# Side-chain substitutions in a nanobody against MoaE

The target is molybdenum cofactor biosynthesis protein MoaE from a Vulcanimicrobiota bacterium.

Target sequence: MNSVLELVDIVYEPIDPGRLEATRRPCDGAAVTFFGRVRGYADDARSIAALSYESYEPMARAELGAIAREARERYGDVNVAIVHRVGDVLPGEISVGIVVSAAHRAAAFDACRYAIEEVKRRAPIWKKERYADGASAWKENSAP

Starting nanobody, numbered sequentially: EVQLVESGGGLVQAGGSLRLSCVASGIDISGHALAWYRQPPGNERDWVATIVLSRTYYADSVKGRFTVSRDNAKNTLYLQMNSLEPEDTATYYCWDFDAKIWGQGTLVTVSS

Predicted complex (target, then binder):
Amino acid sequence: MNSVLELVDIVYEPIDPGRLEATRRPCDGAAVTFFGRVRGYADDARSIAALSYESYEPMARAELGAIAREARERYGDVNVAIVHRVGDVLPGEISVGIVVSAAHRAAAFDACRYAIEEVKRRAPIWKKERYADGASAWKENSAP
Amino acid sequence: EVQLVESGGGLVQAGGSLRLSCVASGIDISGHALAWYRQPPGNERDWVATIVLSRTYYADSVKGRFTVSRDNAKNTLYLQMNSLEPEDTATYYCWDFDAKIWGQGTLVTVSS
Repeated sequence: MNSVLELVDIVYEPIDPGRLEATRRPCDGAAVTFFGRVRGYADDARSIAALSYESYEPMARAELGAIAREARERYGDVNVAIVHRVGDVLPGEISVGIVVSAAHRAAAFDACRYAIEEVKRRAPIWKKERYADGASAWKENSAP
Repeated sequence: EVQLVESGGGLVQAGGSLRLSCVASGIDISGHALAWYRQPPGNERDWVATIVLSRTYYADSVKGRFTVSRDNAKNTLYLQMNSLEPEDTATYYCWDFDAKIWGQGTLVTVSS
């Protein structure tokens, strides 16, 4: 059984994909990466200027940690890194990054899917879309 | 004049219940993200609960005991507080994320 490297964080600066990928262990033969990125256009085609994420960070960190631990309990020897950005996130930038690594691909996929779905379901992180015309609207997470 | 006014606070014994209201005037809070915070005596203001669209979020310390809700027709945010504990003693404030305004607060005192 290999050591577990856990990275969970809430950040205001742009997410560095290399920080997440550095958590992969030498024994891991597979990795799955999920990046949520801010789209340039809303579902109704309005041009997005930014997404503004608000959060209660101490609880958000605790929830991310709990999700990572649950993924290991459910899917075995996986390594899970989760970083969520808060504040203003511009189109094309990463709002949430997850890297799951494991010996083999099935566990990596399953744990990564679990992690992102649980982040969206239970982390106290909420977003407002700001549009080029100055309007804004709070948005719920999309269906899986 | 845009205002948020909390009411419903008071003295209650441990195990009791209270319902707080936050009535907005001068602004329509429909579609806004709204929250309750509380400030225990001598401490900083702590987050309690948020309501955004159909979703609600709660601090761990209040999960299962407190329920946030809203009535857009009455322009009002609510906090139902059950199974109150002395540690819930605080001044409770409502916050509007869109308008970036606080209410004036309502004091809740939970006696043991």

All structures and binding changes here are computed predictions, not measurements.

Step 1. F97→D replaces a CDR3 ring that lies against target E54, W126 and W138. The predicted outcome is a loss of affinity. The model cannot place this variant reliably. Aspartate probably covers the tryptophans poorly and brings a like charge near E54.

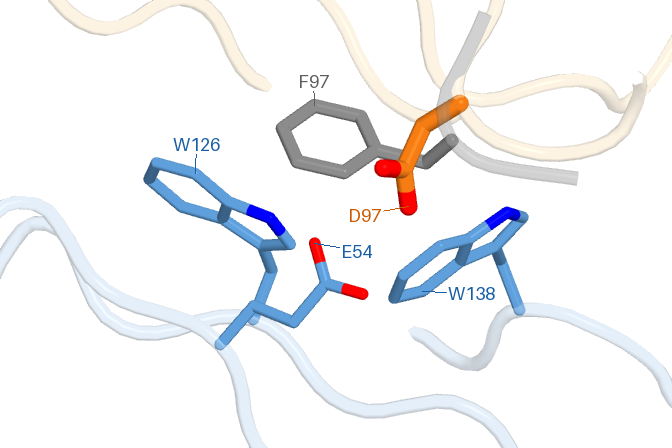
F97→D near target E54, W126 and W138, with the old side chain gray, the new one orange and target residues blue. These views use one predicted model apiece and draw its polar contacts as dashes; a bond that most other predictions lack is treated as absent in the text.

Step 2. Y57→Q removes a CDR2 ring resting on target P124 and W126, while F97→E removes the ring beside target E54, W126 and W138. Modelled binding is diminished. No dependable complex emerges, plausibly because two aromatic contacts give way to polar groups.

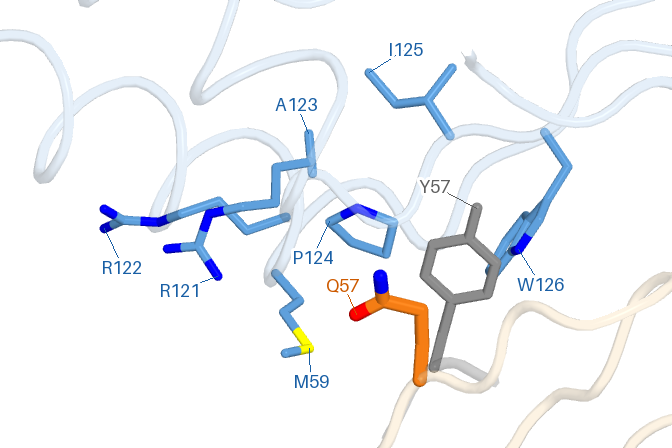
Y57→Q near target P124 and W126.

Step 3. L53→D changes a CDR2 leucine touching target W138, K139 and E140, and F97→W enlarges the CDR3 ring. Predicted affinity falls far below that of the current lead, still the starting design. The binding geometry is uncertain. Aspartate may repel E140, or tryptophan may be too bulky.

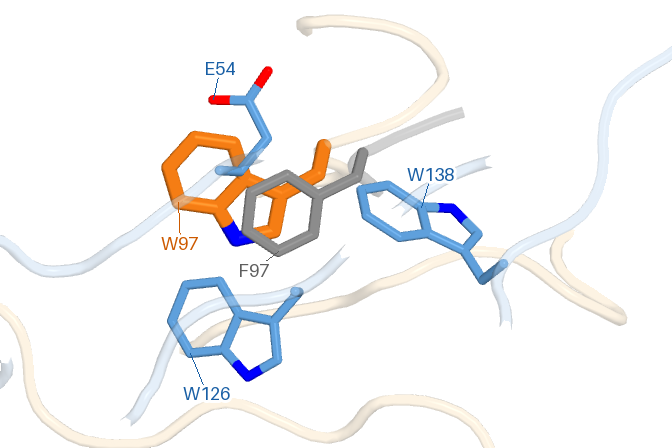
F97→W near target E54, W126 and W138.

Step 4. G31→E alters a CDR1 position that grazes target W138, and V52→I lengthens a side chain against target W126 and W138. The prediction is essentially no change in affinity. Both positions keep their contacts. Binder K100 gains a salt bridge to target E54, perhaps offsetting packing lost by binder L53 and Y57. Neither substitution is retained.

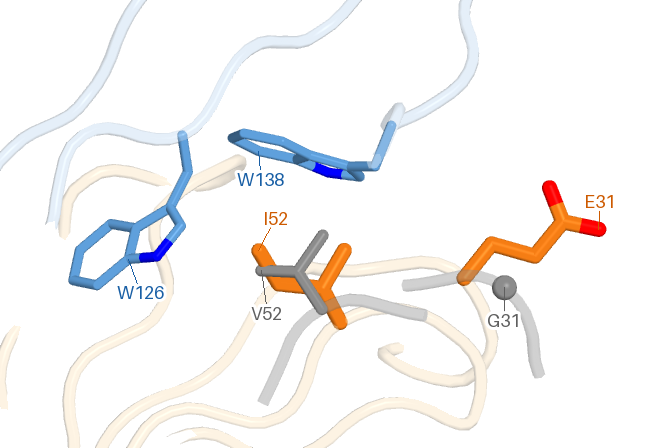
V52→I and G31→E with target W126 and W138.

Step 5. L53→V shortens the residue against target W138, K139 and E140, and F97→Y adds a hydroxyl to the ring against target E54, W126 and W138. Modelled binding is greatly enhanced, and this variant becomes the current lead. V53 keeps W138 and E140, while Y97 keeps all three partners. Tyrosine may suit a site that is part aromatic and part polar, but the contacts do not explain the gain or show which substitution supplies it.

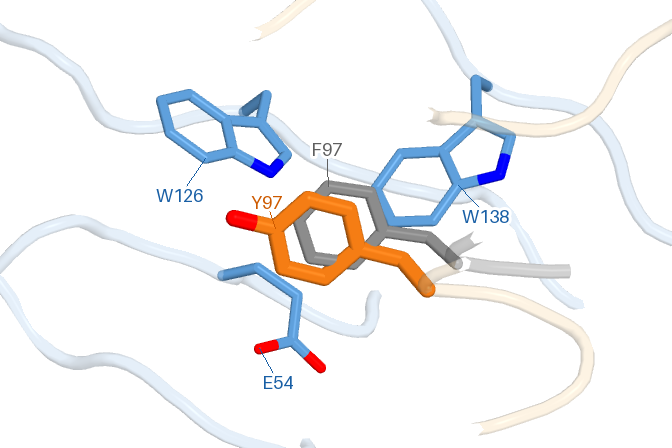
F97→Y near target E54, W126 and W138.

Step 6. V52→F enlarges the valine against target W126 and W138. R55→D replaces an arginine that hydrogen-bonds to the backbone of target R121 and contacts target E140. Predicted affinity drops sharply relative to the current lead. With no reliable placement, both crowding at the tryptophans and repulsion from E140 remain possible causes.

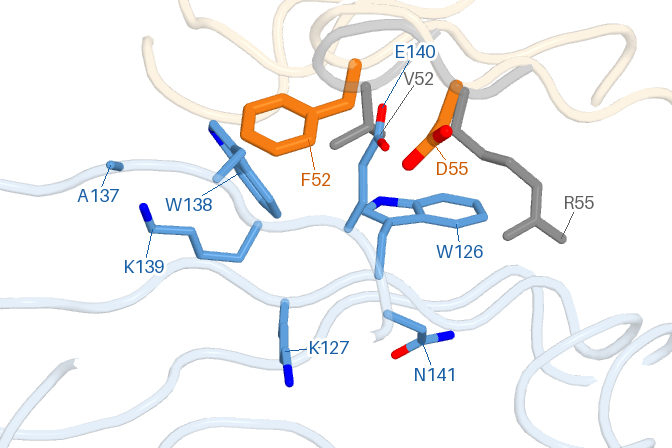
V52→F and R55→D overlaid on the earlier design's pose, near target W126, W138 and E140.

Step 7. A33→L extends a CDR1 alanine that touches only target W138. The predicted outcome is a gain of affinity, and the substitution joins the current lead. Leucine reaches target E54, W126 and W138, while binder Y97 gives up both tryptophans. The longer nonpolar side chain probably fills space that alanine leaves empty.

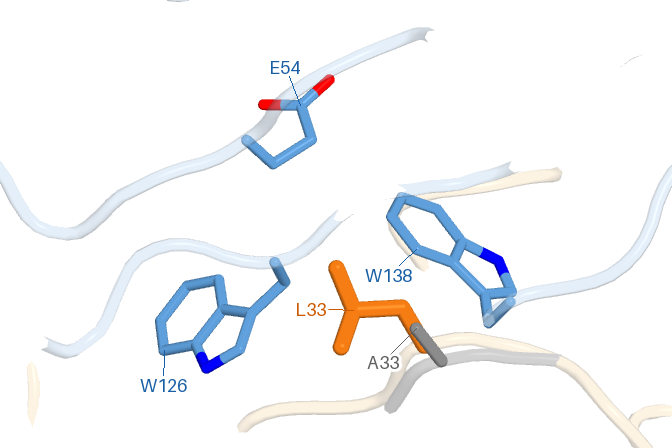
A33→L near target E54, W126 and W138.

Step 8. L33→Y puts a ring in place of that leucine, and T50→F puts another where threonine meets target W126. Computed binding is greatly diminished. The model finds no convincing complex, suggesting that the space around W126 cannot take both rings.

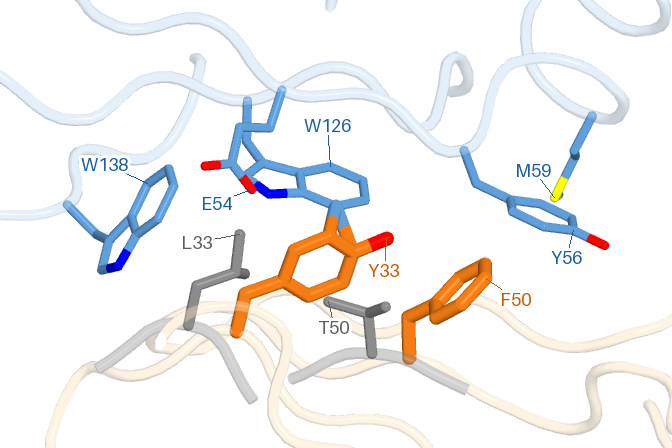
L33→Y and T50→F near target E54, W126 and W138.

Step 9. S54→K replaces a CDR2 serine that hydrogen-bonds to target E140 through both backbone and side chain. Predicted affinity roughly matches that of the current lead. Only the backbone bond remains, no salt bridge forms, and binder V52 and V53 lose target W138. The serine hydroxyl appears dispensable, but lysine offers no advantage and is not kept.

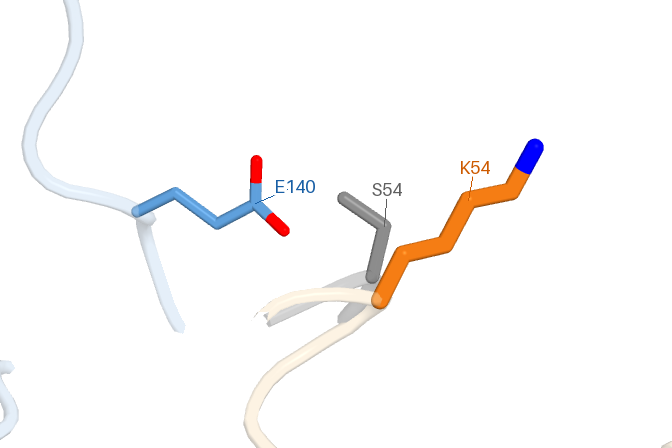
S54→K beside target E140.

Step 10. L33→A withdraws the leucine from target E54, W126 and W138, and Y57→F removes the hydroxyl from the ring on target P124 and W126. The prediction is a loss of affinity. A33 touches only W138, while F57 keeps its partners and adds target A123. Binder Y97 regains both tryptophans, and binder R55 loses its backbone bond to target E140. Given step 7, the missing leucine is a likely contributor.

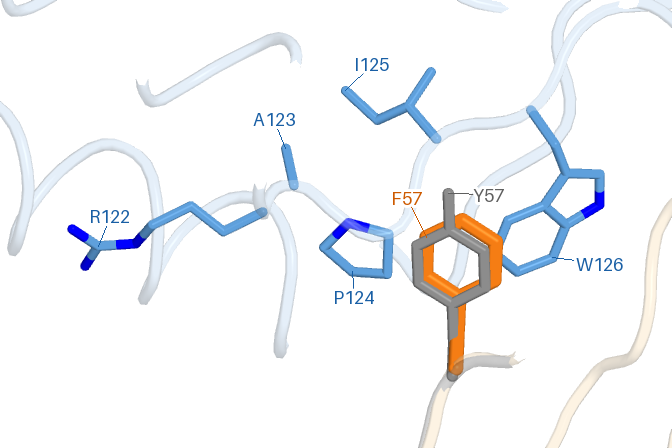
Y57→F near target A123, P124 and W126.

Step 11. R55→N shortens the residue that hydrogen-bonds to target R121 and E140. Modelled binding is about preserved. Asparagine loses both bonds yet still lies against E140, so neither those bonds nor the positive charge seems essential. The current lead keeps arginine.

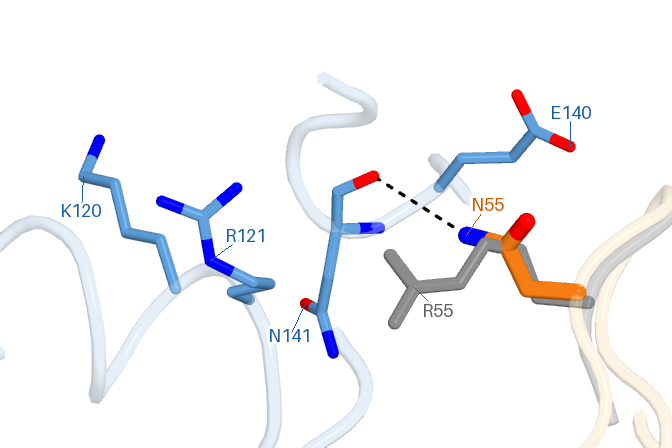
R55→N near target R121 and E140.

Step 12. L33→M changes the leucine against target E54, W126 and W138, and V53→P changes the valine against target W138 and E140. Predicted affinity is far lower than the current lead's. The variant has no trustworthy placement. Proline may distort CDR2, or flexible methionine may fit less snugly than leucine.

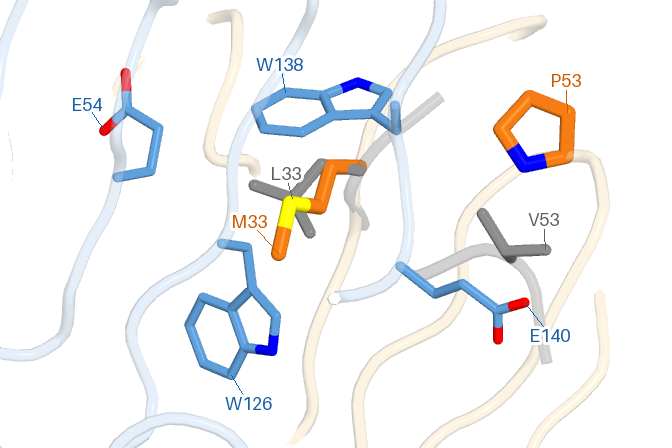
L33→M and V53→P near target E54, W126, W138 and E140.

Step 13. L33→I swaps the same leucine for its isomer. The predicted outcome is a large loss of affinity. The nanobody adopts a different pose, with I33 against target G18, E21, A22 and R24. Isoleucine branches closer to the backbone, so shape, beyond size and hydrophobicity, probably governs the fit at the original site.

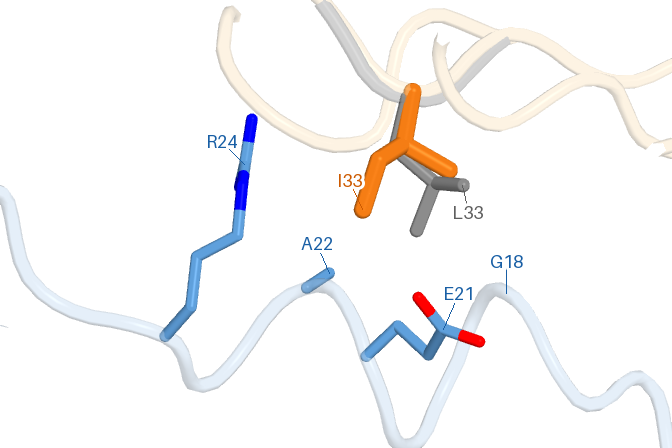
L33→I with the earlier binder overlaid on the variant's pose, near target G18, E21, A22 and R24.

Step 14. L33→F places a ring at the position facing target E54, W126 and W138, while Y57→I removes the ring on target P124 and W126. Computed binding is greatly diminished. The complex is poorly defined. Phenylalanine may crowd the tryptophans, and isoleucine lacks a flat face to lay on proline.

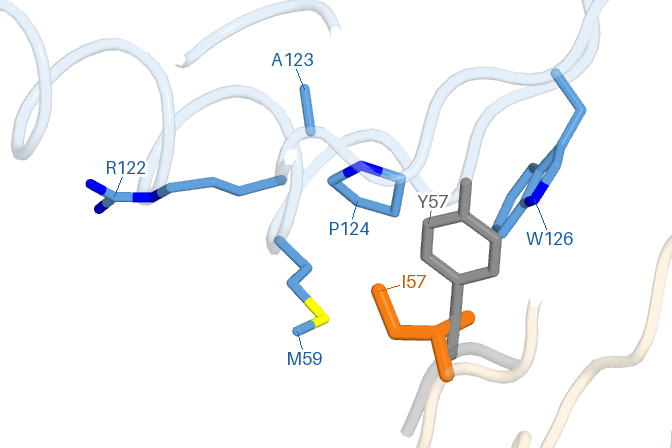
Y57→I near target P124 and W126.

Step 15. G31→T adds a side chain at the position skimming target W138, and R55→K exchanges the basic residue bonded to target R121 and E140. Predicted affinity rises above that of the current lead, and both substitutions are carried forward. T31 still only skims W138, and K55 keeps arginine's contacts. Binder Y97 regains target W126, while binder V52 and V53 lose W138. These shifts give no clear reason for the gain, and neither substitution is tested alone.

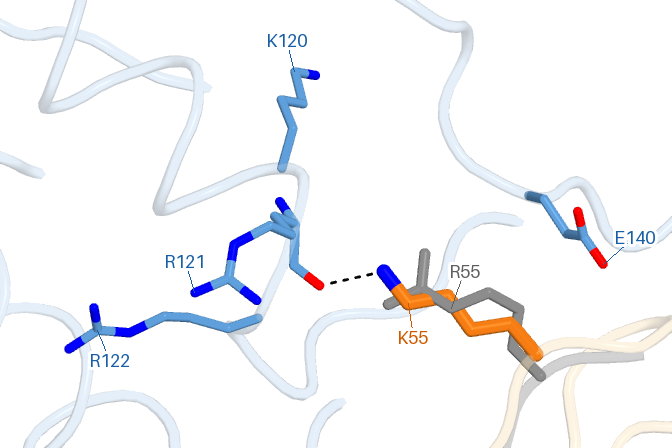
R55→K near target R121 and E140.

Step 16. L33→A shortens the leucine, now against target W126 and W138. D98→G removes a CDR3 aspartate that forms a salt bridge with target K128 and both hydrogen-bonds to and lies against W138. The prediction is a large loss of affinity. A33 keeps only W138 and G98 hardly reaches it, although binder Y97 regains that contact. The lost packing and polar bonds probably both matter.

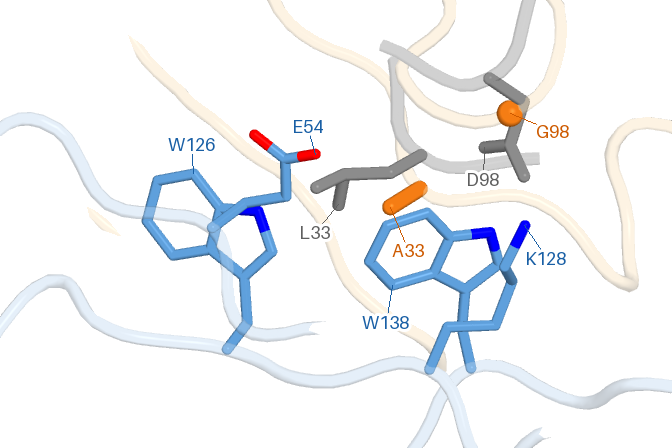
L33→A and D98→G near target W126, K128 and W138.

Step 17. Y57→L replaces the ring on target A123, P124 and W126, and D98→Y replaces the aspartate bonded to target K128 and W138. Modelled binding is greatly diminished. No credible complex is found. Leucine may cover the proline less well, and tyrosine cannot supply the charge that pairs with K128.

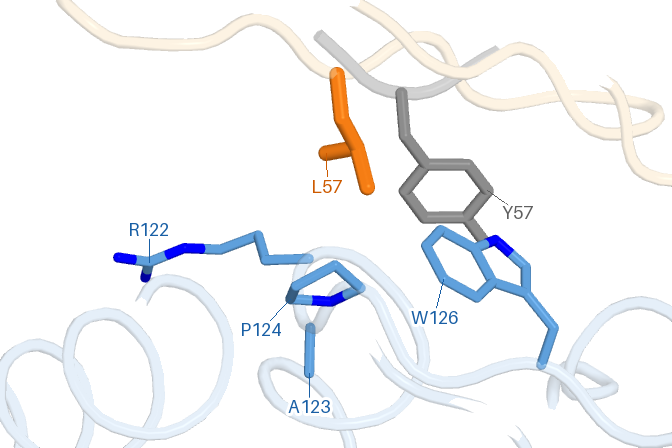
Y57→L near target A123, P124 and W126.

The best design overall comes from step 15 and carries G31→T, A33→L, L53→V, R55→K and F97→Y. Its interface is modelled with confidence, and its predicted binding is far stronger than that of the starting design.

Final sequence: EVQLVESGGGLVQAGGSLRLSCVASGIDISTHLLAWYRQPPGNERDWVATIVVSKTYYADSVKGRFTVSRDNAKNTLYLQMNSLEPEDTATYYCWDYDAKIWGQGTLVTVSS

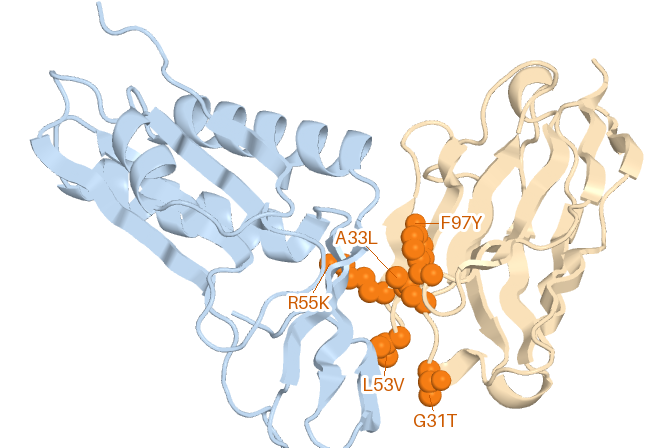
The final complex, with the target pale blue, the binder pale orange and side chains that differ from the start shown as orange spheres.

The predictions favor closely fitted cover for target W126 and W138. Binder position 33 does best with leucine, the only substitution that helps when tested alone. Tyrosine at 97, introduced together with valine at 53, lies on target E54 and W126. A ring at 57 covers target A123, P124 and W126, although every replacement there comes with a second substitution. Binder T50, V52 and framework W47 complete the packing around W126, with W47 also meeting target Y56 and M59.

Around this core, the favored design pairs binder D98 with target K128 and W138, and binder K100 with target E54. Binder positions 54 and 55 meet target E140 and tolerate some other polar side chains.

The predictions argue against aspartate at 97 and isoleucine at 33. From paired substitutions, they also caution against rings at 33, 50 or 52, tryptophan or glutamate at 97, proline at 53, aspartate at 53 or 55, and removal of either the ring at 57 or the acid at 98.